# Fitting a nanobody to a patch of mixed charge and nonpolar surface

A surface that mixes charged and nonpolar groups poses a chemical problem: covering the nonpolar parts is favorable, but stripping water from nearby charges is costly unless they find new partners. This site on pyruvate formate lyase activating enzyme from Methylacidiphilum is such a surface, and the binder is a nanobody (VHH). All structures and binding effects described here come from computational prediction, not laboratory measurement.

Target sequence: MKVGGIDAFSLIDFPGKTAAVVFTQGCNFRCPYCYVPQLVIPEQYGTLVPMAKVWRFLEARKEKIDGVVITGGEPTIQEDLEEFIWSIKKMGFLVKLDTNGSHPEVLEKLMKTIDYVAMDFKAPLEKYTESTRSTIEKEQITQSISLLLKGNVDYEFRTTFVSEDITFDDFKSMVTTIAGAKKYVLQKFLPASPLVDPSYSTKHPIDLDIIEKWKNYALKKIKKVIIRNY

Starting nanobody: EVQLLESGGGLVQPGGSLRLSCAASGFTFDEYYMSWVRQAPGKGPEWVSGISGSGLLIYYADSVKGRFTISRDNSKNTLYLQMNSLRAEDTAVYYCARSLEVTESLDYDYRGQGTLVTVSS

Computed backbone of the complex, before any changes:
């Protein structure tokens, strides 16, 4: 496990729980709006947190917090992720996994062990390679979506909306792709953060009035739709 | 003992910029959520911004989003607030505060003595 950061206590990152947050270093995507370039762009990597420190950190908090969020770049590219999750579960923690869904085989193995999945659904499938600036095959994304829709783990899909990148027609296509989902989170783009593509600092979130209408549309096909960070 | 020493306050014209610093000592700095809280004359305290121990989770009050930037240097045990496009309503004493939890509230266990920022023509 390459750990680029660890945060002791969050009330925000695990719904309804108190959690530590473990940030893995490395990602197979280069989404321009990503706010953690220091975990994604090799030239910007910081010093890794030694695993001995990670274990000490979690051990000290077993009795104080409910769970651990594993996020960062993309946790599913880490070869020992399953072993790490097993160790955390043995310590008595709930586990939330944040993933871009690019490795459905890894997700499938982990779904028996983890307690919550937040899967990023980045764009309409036809725009996926452009939107993620990667070589992703859309079939990997649809397989991960199918695993969550048909599986027994609690989950959400989430999308960060950049006004210049996503039209309402794109949004309708995305809602159709995940139709029947338990939960979809519509996240505000925050251009003030450090970004993987600094030129996105001049791009805009979708206006609140408009995103409310998109939420109402999505509720026709998705059980629960939440607007976040507005 | 825990010490938080703010600096960088002063008088600045509307539209101007200031950079606040907070020197921290007496604790393992990188394990704590750090925040800036401000108190305008005759007003109650207001949470301004927060940053997690790793520096990877950053939060802003709506009143300062896009104008202020929080950062930390864990090798120097220092918290920063870059304030741009300053307005008269930003006039306040700015405090550096520490807590164990990531929060957008005034729930901190230590704060410094503050540094005064005055935005006036």
């Amino acid at each position: 496990m390459k750990v680029g950061g660890i945060d002791a206590f969050s009330l925000i990152d695990f719904p309804g729980k108190t959690a530590a947050v473990v940030f893995t270093q490395g990602c197979n995507f280069r989404c321009p709006y990503c706010y953690v370039p220091q975990l994604v762009i090799p030239e910007q990597y910081g010093t890794l947190v030694p695993m001995a420190k990670v274990w000490r950190f979690l051990e000290a908090r077993k009795e104080k917090i409910d769970g651990v969020v594993i996020t960062g770049g993309e946790p599913t590219i880490q070869e020992d992720l399953e072993e790490f999750i097993w160790s955390i579960k043995k310590m008595g923690f709930l586990v939330k996994l944040d993933t871009n869904g690019s490795h459905p085989e890894v997700l499938e193995k982990l779904m028996k062990t983890i307690d919550y999945v937040a899967m990023d659904f980045k764009a309409p499938l036809e725009k996926y390679t452009e939107s993620t600036r990667s070589t992703i095959e859309k079939e990997q994304i649809t397989q991960s979506i199918s695993l969550l829709l048909k599986g027994n783990v609690d989950y959400e899909f989430r999308t960060t909306f950049v006004s210049e990148d996503i039209t309402f027609d794109d949004f309708k296509s995305m809602v159709t792709t995940i139709a029947g989902a338990k939960k979809y989170v519509l996240q505000k783009f925050l251009p003030a953060s450090p970004l993987v593509d600094p030129s996105y600092s001049t791009k805009h979130p979708i206006d609140l009035d408009i995103i409310e209408k998109w939420k109402n549309y999505a509720l026709k096909k998705i059980k629960k739709v939440i607007i976040r960070n507005y | 003992e825990v010490q938080l020493l703010e600096s960088g306050g002063g008088l600045v014209q509307p539209g101007g910029s200031l950079r606040l610093s907070c020197a921290a000592s007496g604790f393992t700095f990188d394990e704590y959520y750090m925040s800036w809280v401000r108190q305008a004359p005759g007003k109650g305290p207001e949470w301004v911004s927060g940053i997690s121990g790793s520096g990877l989770l950053i939060y802003y009050a709506d009143s300062v989003k896009g104008r202020f930037t929080i950062s930390r240097d864990n090798s120097k045990n220092t918290l920063y607030l870059q304030m741009n496009s300053l307005r008269a309503e930003d006039t306040a004493v700015y405090y550096c505060a520490r807590s164990l939890e990531v929060t957008e509230s005034l729930d901190y266990d230590y704060r410094g003595q503050g540094t005064l920022v005055t935005v006036s023509s």

Of the nanobody's three binding loops, CDR1 begins with salt bridges from Asp30 to target Lys53 and from Glu31 to target Arg61. In CDR2, Ser52, Gly53 and Ser54 hydrogen-bond to target Asp7, while Leu56 and Leu57 lie against target Phe23. CDR3 rests on target Phe9. Each round makes substitutions in the parent, meaning the best nanobody so far.

## Round 1

There is reason to expect that changing Glu31 to Tyr and Gly53 to Tyr makes binding much weaker. In the parent, Glu31 pairs with target Arg61, and the Gly53 backbone hydrogen-bonds to target Asp7. The variant cannot be placed reliably, so lost charge and added bulk are only possible causes. The parent stays.

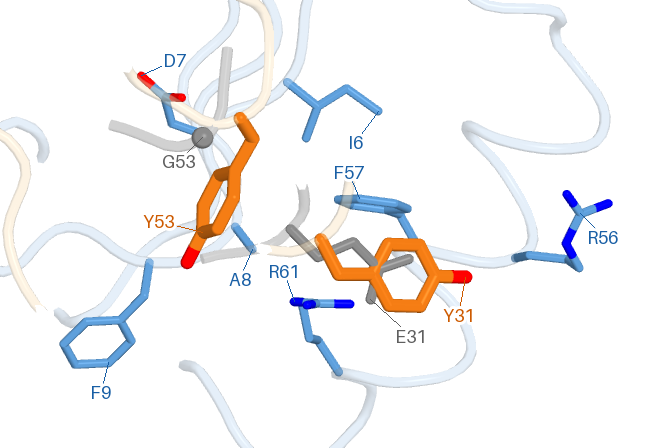
Gly53 to Tyr and Glu31 to Tyr near target Asp7, Phe9 and Arg61, with old side chains gray, new ones orange and target residues blue. Throughout, dashed lines are the polar contacts of just the one model drawn; a bond that most other predictions lack is treated as absent in the text.

## Round 2

With Ser52 to Asn, Ser54 to Ile and Tyr59 to Phe, predicted binding is worse. Both CDR2 serines hydrogen-bond to target Asp7 in the parent, and Tyr59 touches target Ile12. No dependable pose emerges, but small hydroxyl groups may suit that carboxylate better than larger replacements do. The substitutions are dropped.

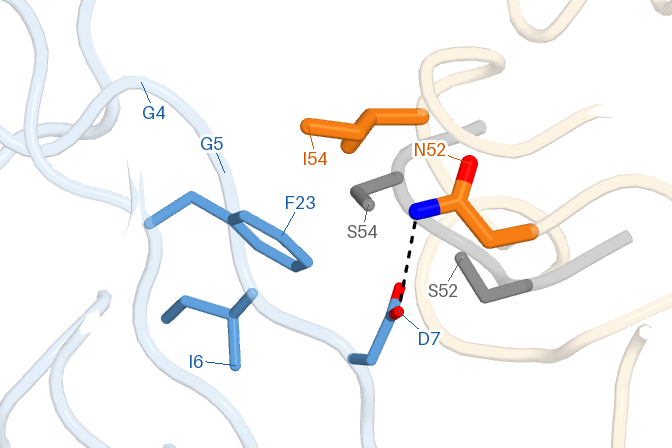
Ser54 to Ile and Ser52 to Asn beside target Gly5, Asp7 and Phe23.

## Round 3

If Leu56 to Tyr and Leu57 to Asn are made, binding is likely to be poorer in the model. Both leucines cover target Phe23, and Leu56 also meets target Gln38 and Leu39. More polar side chains may cover this patch less well, although their placement is uncertain. Both leucines remain.

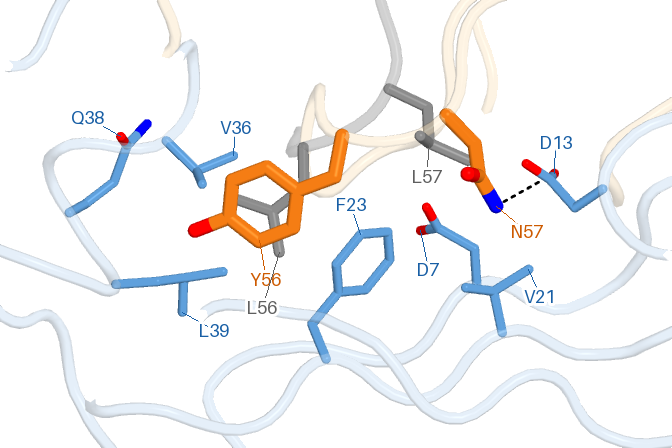
Leu56 to Tyr and Leu57 to Asn around target Phe23, Gln38 and Leu39.

## Round 4

In terms of predicted binding, combining Asp30 to Tyr, Glu31 to Gln and Leu56 to Thr is a large step backward. It removes the charges facing target Lys53 and Arg61 and shortens a side chain lying on target Phe23. Any of these could matter, and no trustworthy pose helps to distinguish them. The parent is kept.

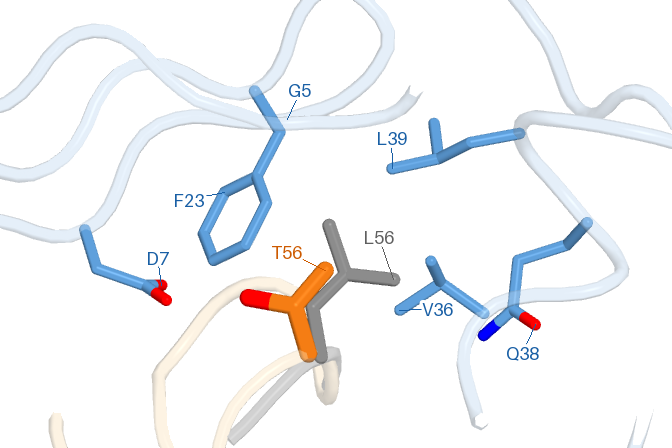
Leu56 to Thr, with the variant overlaid on the parent's pose, near target Phe23, Gln38 and Leu39.

## Round 5

Put simply, Ser54 to Phe with Tyr59 to Leu is predicted to make the nanobody stick far less tightly. Ser54 sits against target Gly5 while bonding to target Asp7, and Tyr59 contacts target Ile12. A phenyl ring cannot replace the serine's hydroxyl and may not fit, though the new geometry is unresolved. Neither change is retained.

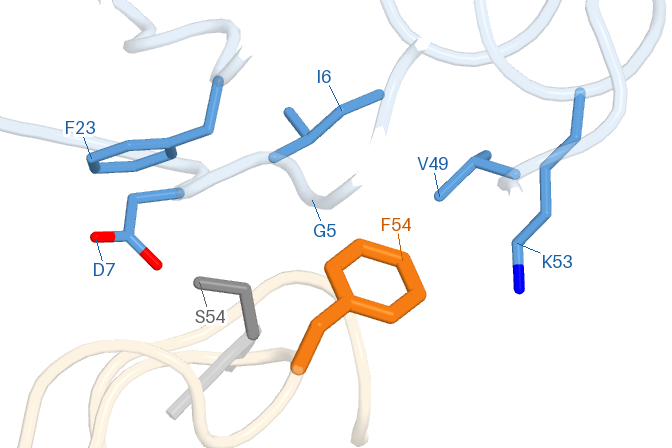
Ser54 to Phe near target Gly5, Asp7 and Phe23.

## Round 6

For Asp30 to Ala with Leu56 to Val, computed affinity is lower. Alanine cannot form the salt bridge to target Lys53, and valine has less reach toward target Phe23 and Leu39. Without a reliable pose, both explanations are tentative. The starting design remains the parent.

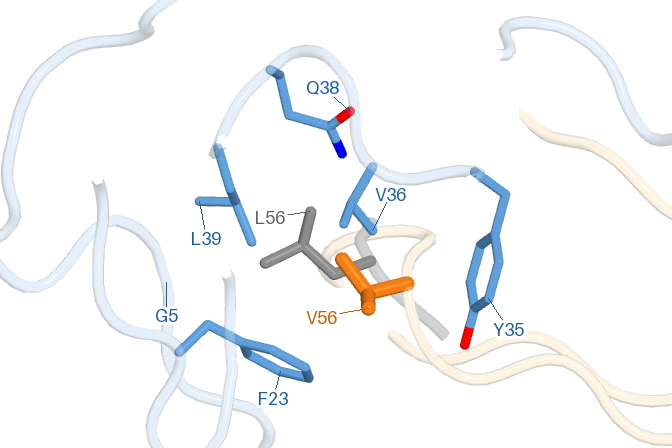
Leu56 to Val beside target Phe23, Gln38 and Leu39.

## Round 7

There is reason to expect that Gly53 to Asp, Leu100 to Glu and Val102 to Glu together make binding much stronger. Where glycine offered a backbone hydrogen bond to target Asp7, Asp53 lies against that residue and hydrogen-bonds to the backbone of target Ala8. In CDR3, position 100 still only grazes the target, while Glu102 gives up valine's contact with target Phe9.

Both Asp53 and Glu102 bring negative charge close to target Asp7, so the local contacts explain the gain poorly. A shift in pose may contribute: binder Glu31 now meets target Ala8, Leu57 reaches target Tyr35, and the Ile58 backbone bonds to target Ser193. Meanwhile, binder Ser52 and Tyr59 lose their packing against target Asp7 and Ile12, respectively. All three substitutions enter the new parent.

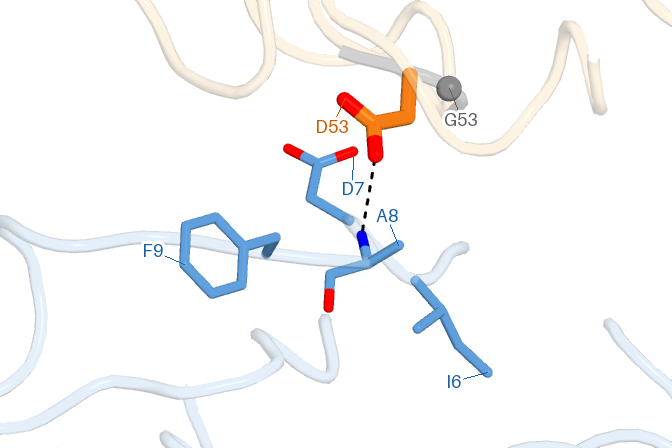
Gly53 to Asp beside target Asp7, Ala8 and Phe9.

## Round 8

Under Asp53 to Pro, Leu56 to Phe and Glu101 to Ser, modelled binding is far worse. Proline loses the hydrogen bond to target Ala8, Phe56 adds contact with target Val36, and position 101 trades target Leu11 for Phe9. The pose moves, and despite some new contacts, binder Glu31 parts from target Arg61 and Leu57 from target Tyr35. These losses plausibly outweigh the extra packing. The parent stands.

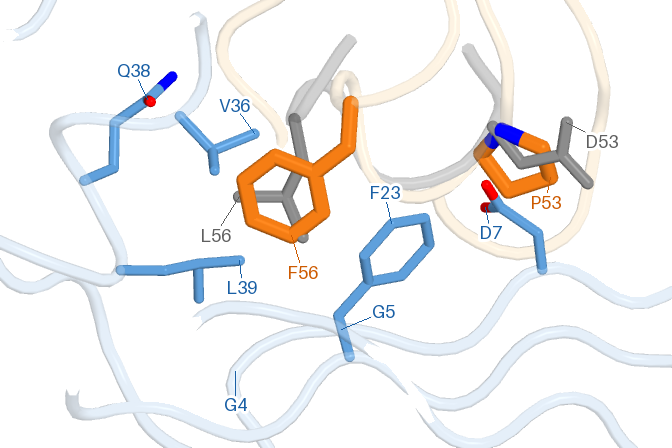
Leu56 to Phe and Asp53 to Pro near target Asp7, Phe23 and Val36.

## Round 9

If only Asp53 to Pro and Leu56 to Phe are made, binding is expected to be much poorer. The previous round's serine is therefore not needed for a large loss. This variant has no convincing pose, but it may disturb the bond to target Ala8, the fit against target Phe23, or both. It is set aside.

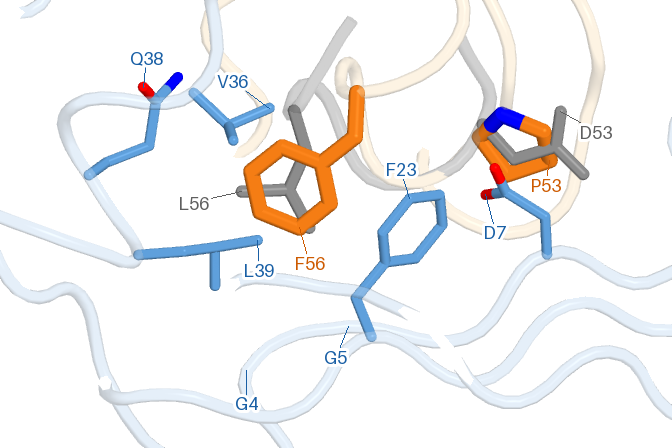
Leu56 to Phe and Asp53 to Pro with target Asp7, Phe23 and Leu39.

## Round 10

In terms of predicted binding, Tyr33 to Phe with Leu57 to Arg is an improvement over the parent. Arg57 keeps leucine's contacts with target Phe23 and Tyr35 and adds salt bridges to target Asp7 and Asp13. Arginine suits such a mixed surface because its hydrocarbon stem can lie along rings while its charged tip reaches carboxylates.

Binder Glu31 and Tyr59 lose contact with target Ala8 and Leu190, respectively. Position 33 in CDR1 has no consistent target contact before or after, which makes arginine the likelier cause, though it is not tested alone. Both substitutions carry forward.

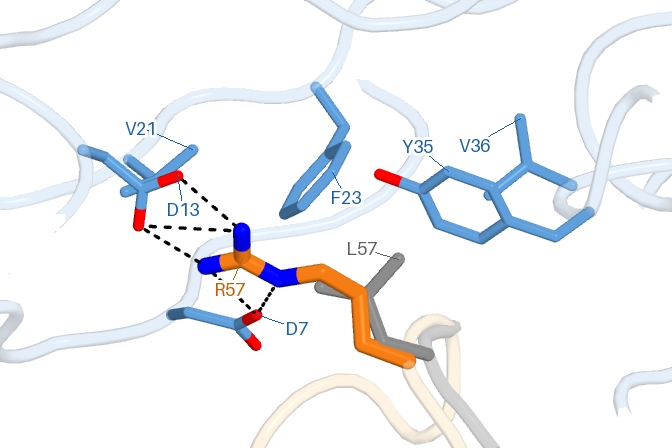
Leu57 to Arg among target Asp7, Asp13, Phe23 and Tyr35.

## Round 11

Put simply, Asp53 to Glu with Leu56 to Phe makes the modelled nanobody hold on far less tightly. Glu53 preserves aspartate's contacts, and Phe56 additionally reaches target Val36. Elsewhere, however, binder Glu31 loses its salt bridge to target Arg61, Glu101 leaves target Leu11, and Lys65 leaves target Ala192. Larger side chains may fit locally while straining the wider interface. The parent is unchanged.

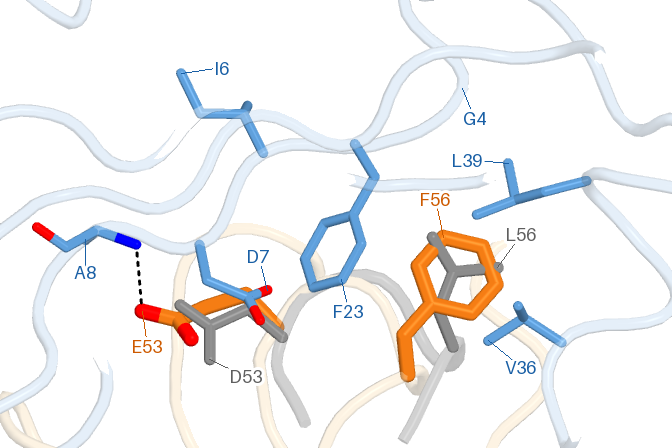
Leu56 to Phe and Asp53 to Glu near target Asp7, Ala8, Phe23 and Val36.

## Round 12

For Asp30 to Tyr with Asp53 to Tyr, predicted affinity is much lower. Tyr30 touches target Lys53 but cannot pair with its charge. Tyr53 spreads across target Asp7, Ala8 and Phe9, bonding to the backbone of Phe9 instead of Ala8. Binder Arg57 loses its salt bridge to target Asp7, and Glu101 its contact with target Leu11. Aromatic packing seems a poor exchange for these charge pairs, and the parent stays.

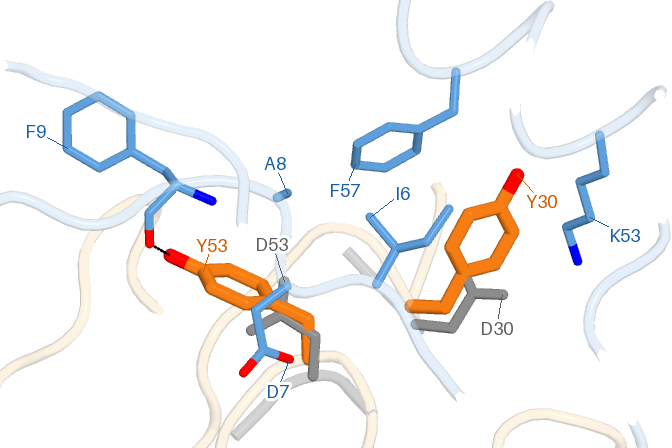
Asp53 to Tyr and Asp30 to Tyr near target Asp7, Phe9 and Lys53.

## Round 13

There is reason to expect that Asp53 to Glu with Arg57 to Asp greatly weakens binding. The first lengthens a side chain beside target Asp7, and the second replaces the positive partner of target Asp7 and Asp13 with another acid. Repulsion is a reasonable inference, though no reliable pose confirms it. Neither substitution is kept.

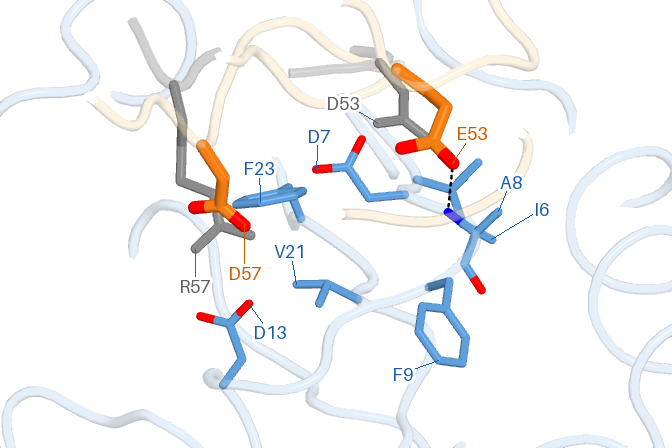
Asp53 to Glu and Arg57 to Asp near target Asp7, Asp13 and Phe23.

## Round 14

Under Asp53 to Pro, Leu56 to Phe and Glu104 to Pro, computed binding is far worse. Pro53 loses aspartate's hydrogen bonds and merely brushes target Asp7, while Phe56 extends its packing to target Gly4, Gly5 and Val36. Position 104 in CDR3 makes no lasting contact either way, but nearby Glu101 lets go of target Phe9 and Leu11. Broader packing at position 56 apparently fails to compensate. The parent is retained.

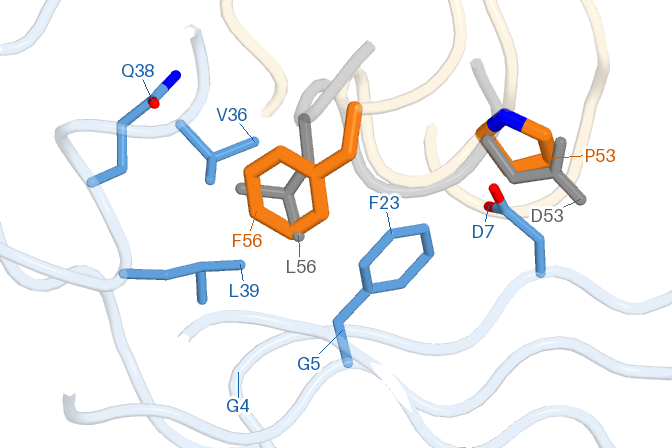
Leu56 to Phe and Asp53 to Pro beside target Gly4, Gly5, Asp7 and Phe23.

## Round 15

If Glu101 to Ala and Glu104 to Lys are made, binding is expected to be better. Ala101 maintains contact with target Phe9 and Leu11 without bringing a charge to them. Lys104 lightly touches target Leu190, where glutamate had no consistent partner. Binder Lys65, in the framework, gains contact with target Pro191, and Glu102 no longer sits close to target Asp13. A less negative CDR3 may suit this acidic region, although the two effects cannot be separated. Both substitutions are kept.

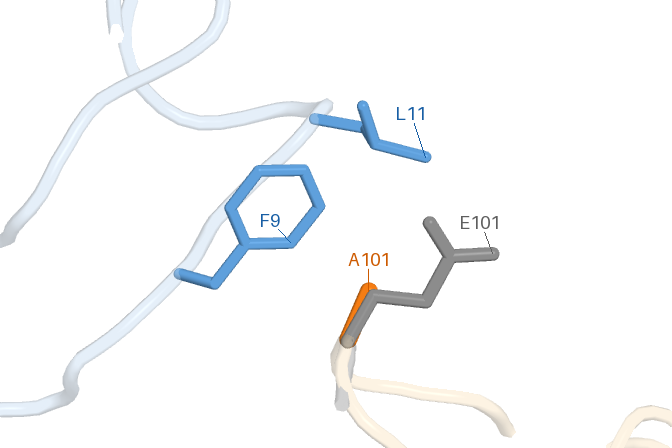
Glu101 to Ala against target Phe9 and Leu11.

## What this target wants from a binder

The best design comes from round 15. It carries Tyr33 to Phe, Gly53 to Asp, Leu57 to Arg, Leu100 to Glu, Glu101 to Ala, Val102 to Glu and Glu104 to Lys. Its interface is modelled with confidence, and its predicted binding is far better than that of the start.

Final nanobody: EVQLLESGGGLVQPGGSLRLSCAASGFTFDEYFMSWVRQAPGKGPEWVSGISDSGLRIYYADSVKGRFTISRDNSKNTLYLQMNSLRAEDTAVYYCARSEAETKSLDYDYRGQGTLVTVSS

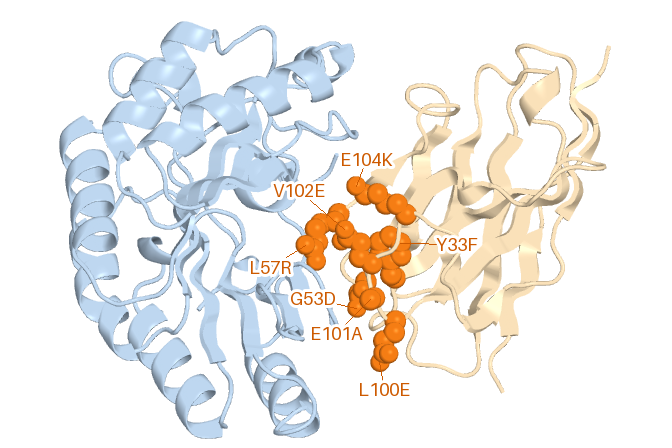
The whole final complex, with the target pale blue, the binder pale orange and side chains that differ from the start as orange spheres.

The predictions favor an interface centered on CDR2. Small polar side chains, Ser52, Asp53 and Ser54, gather around target Asp7, with Asp53 bonding to the neighboring backbone despite the like charge. Leu56 supplies a medium-sized nonpolar group for target Phe23, Gln38 and Leu39, and Arg57 combines packing with a positive charge for target Asp7 and Asp13. Around this core, the favored design keeps acids at binder positions 30 and 31 for target Lys53 and Arg61, and a small nonpolar residue at 101 for target Phe9 and Leu11.

The predictions disfavor variants that neutralize the CDR1 acids, enlarge Ser52 or Ser54, replace Leu56, put Asn or Asp at 57, or put Pro, Glu or Tyr at 53. Because every substitution comes with others, these are patterns across combinations. They suggest avoiding extra local packing when it costs salt bridges and hydrogen bonds elsewhere in the interface.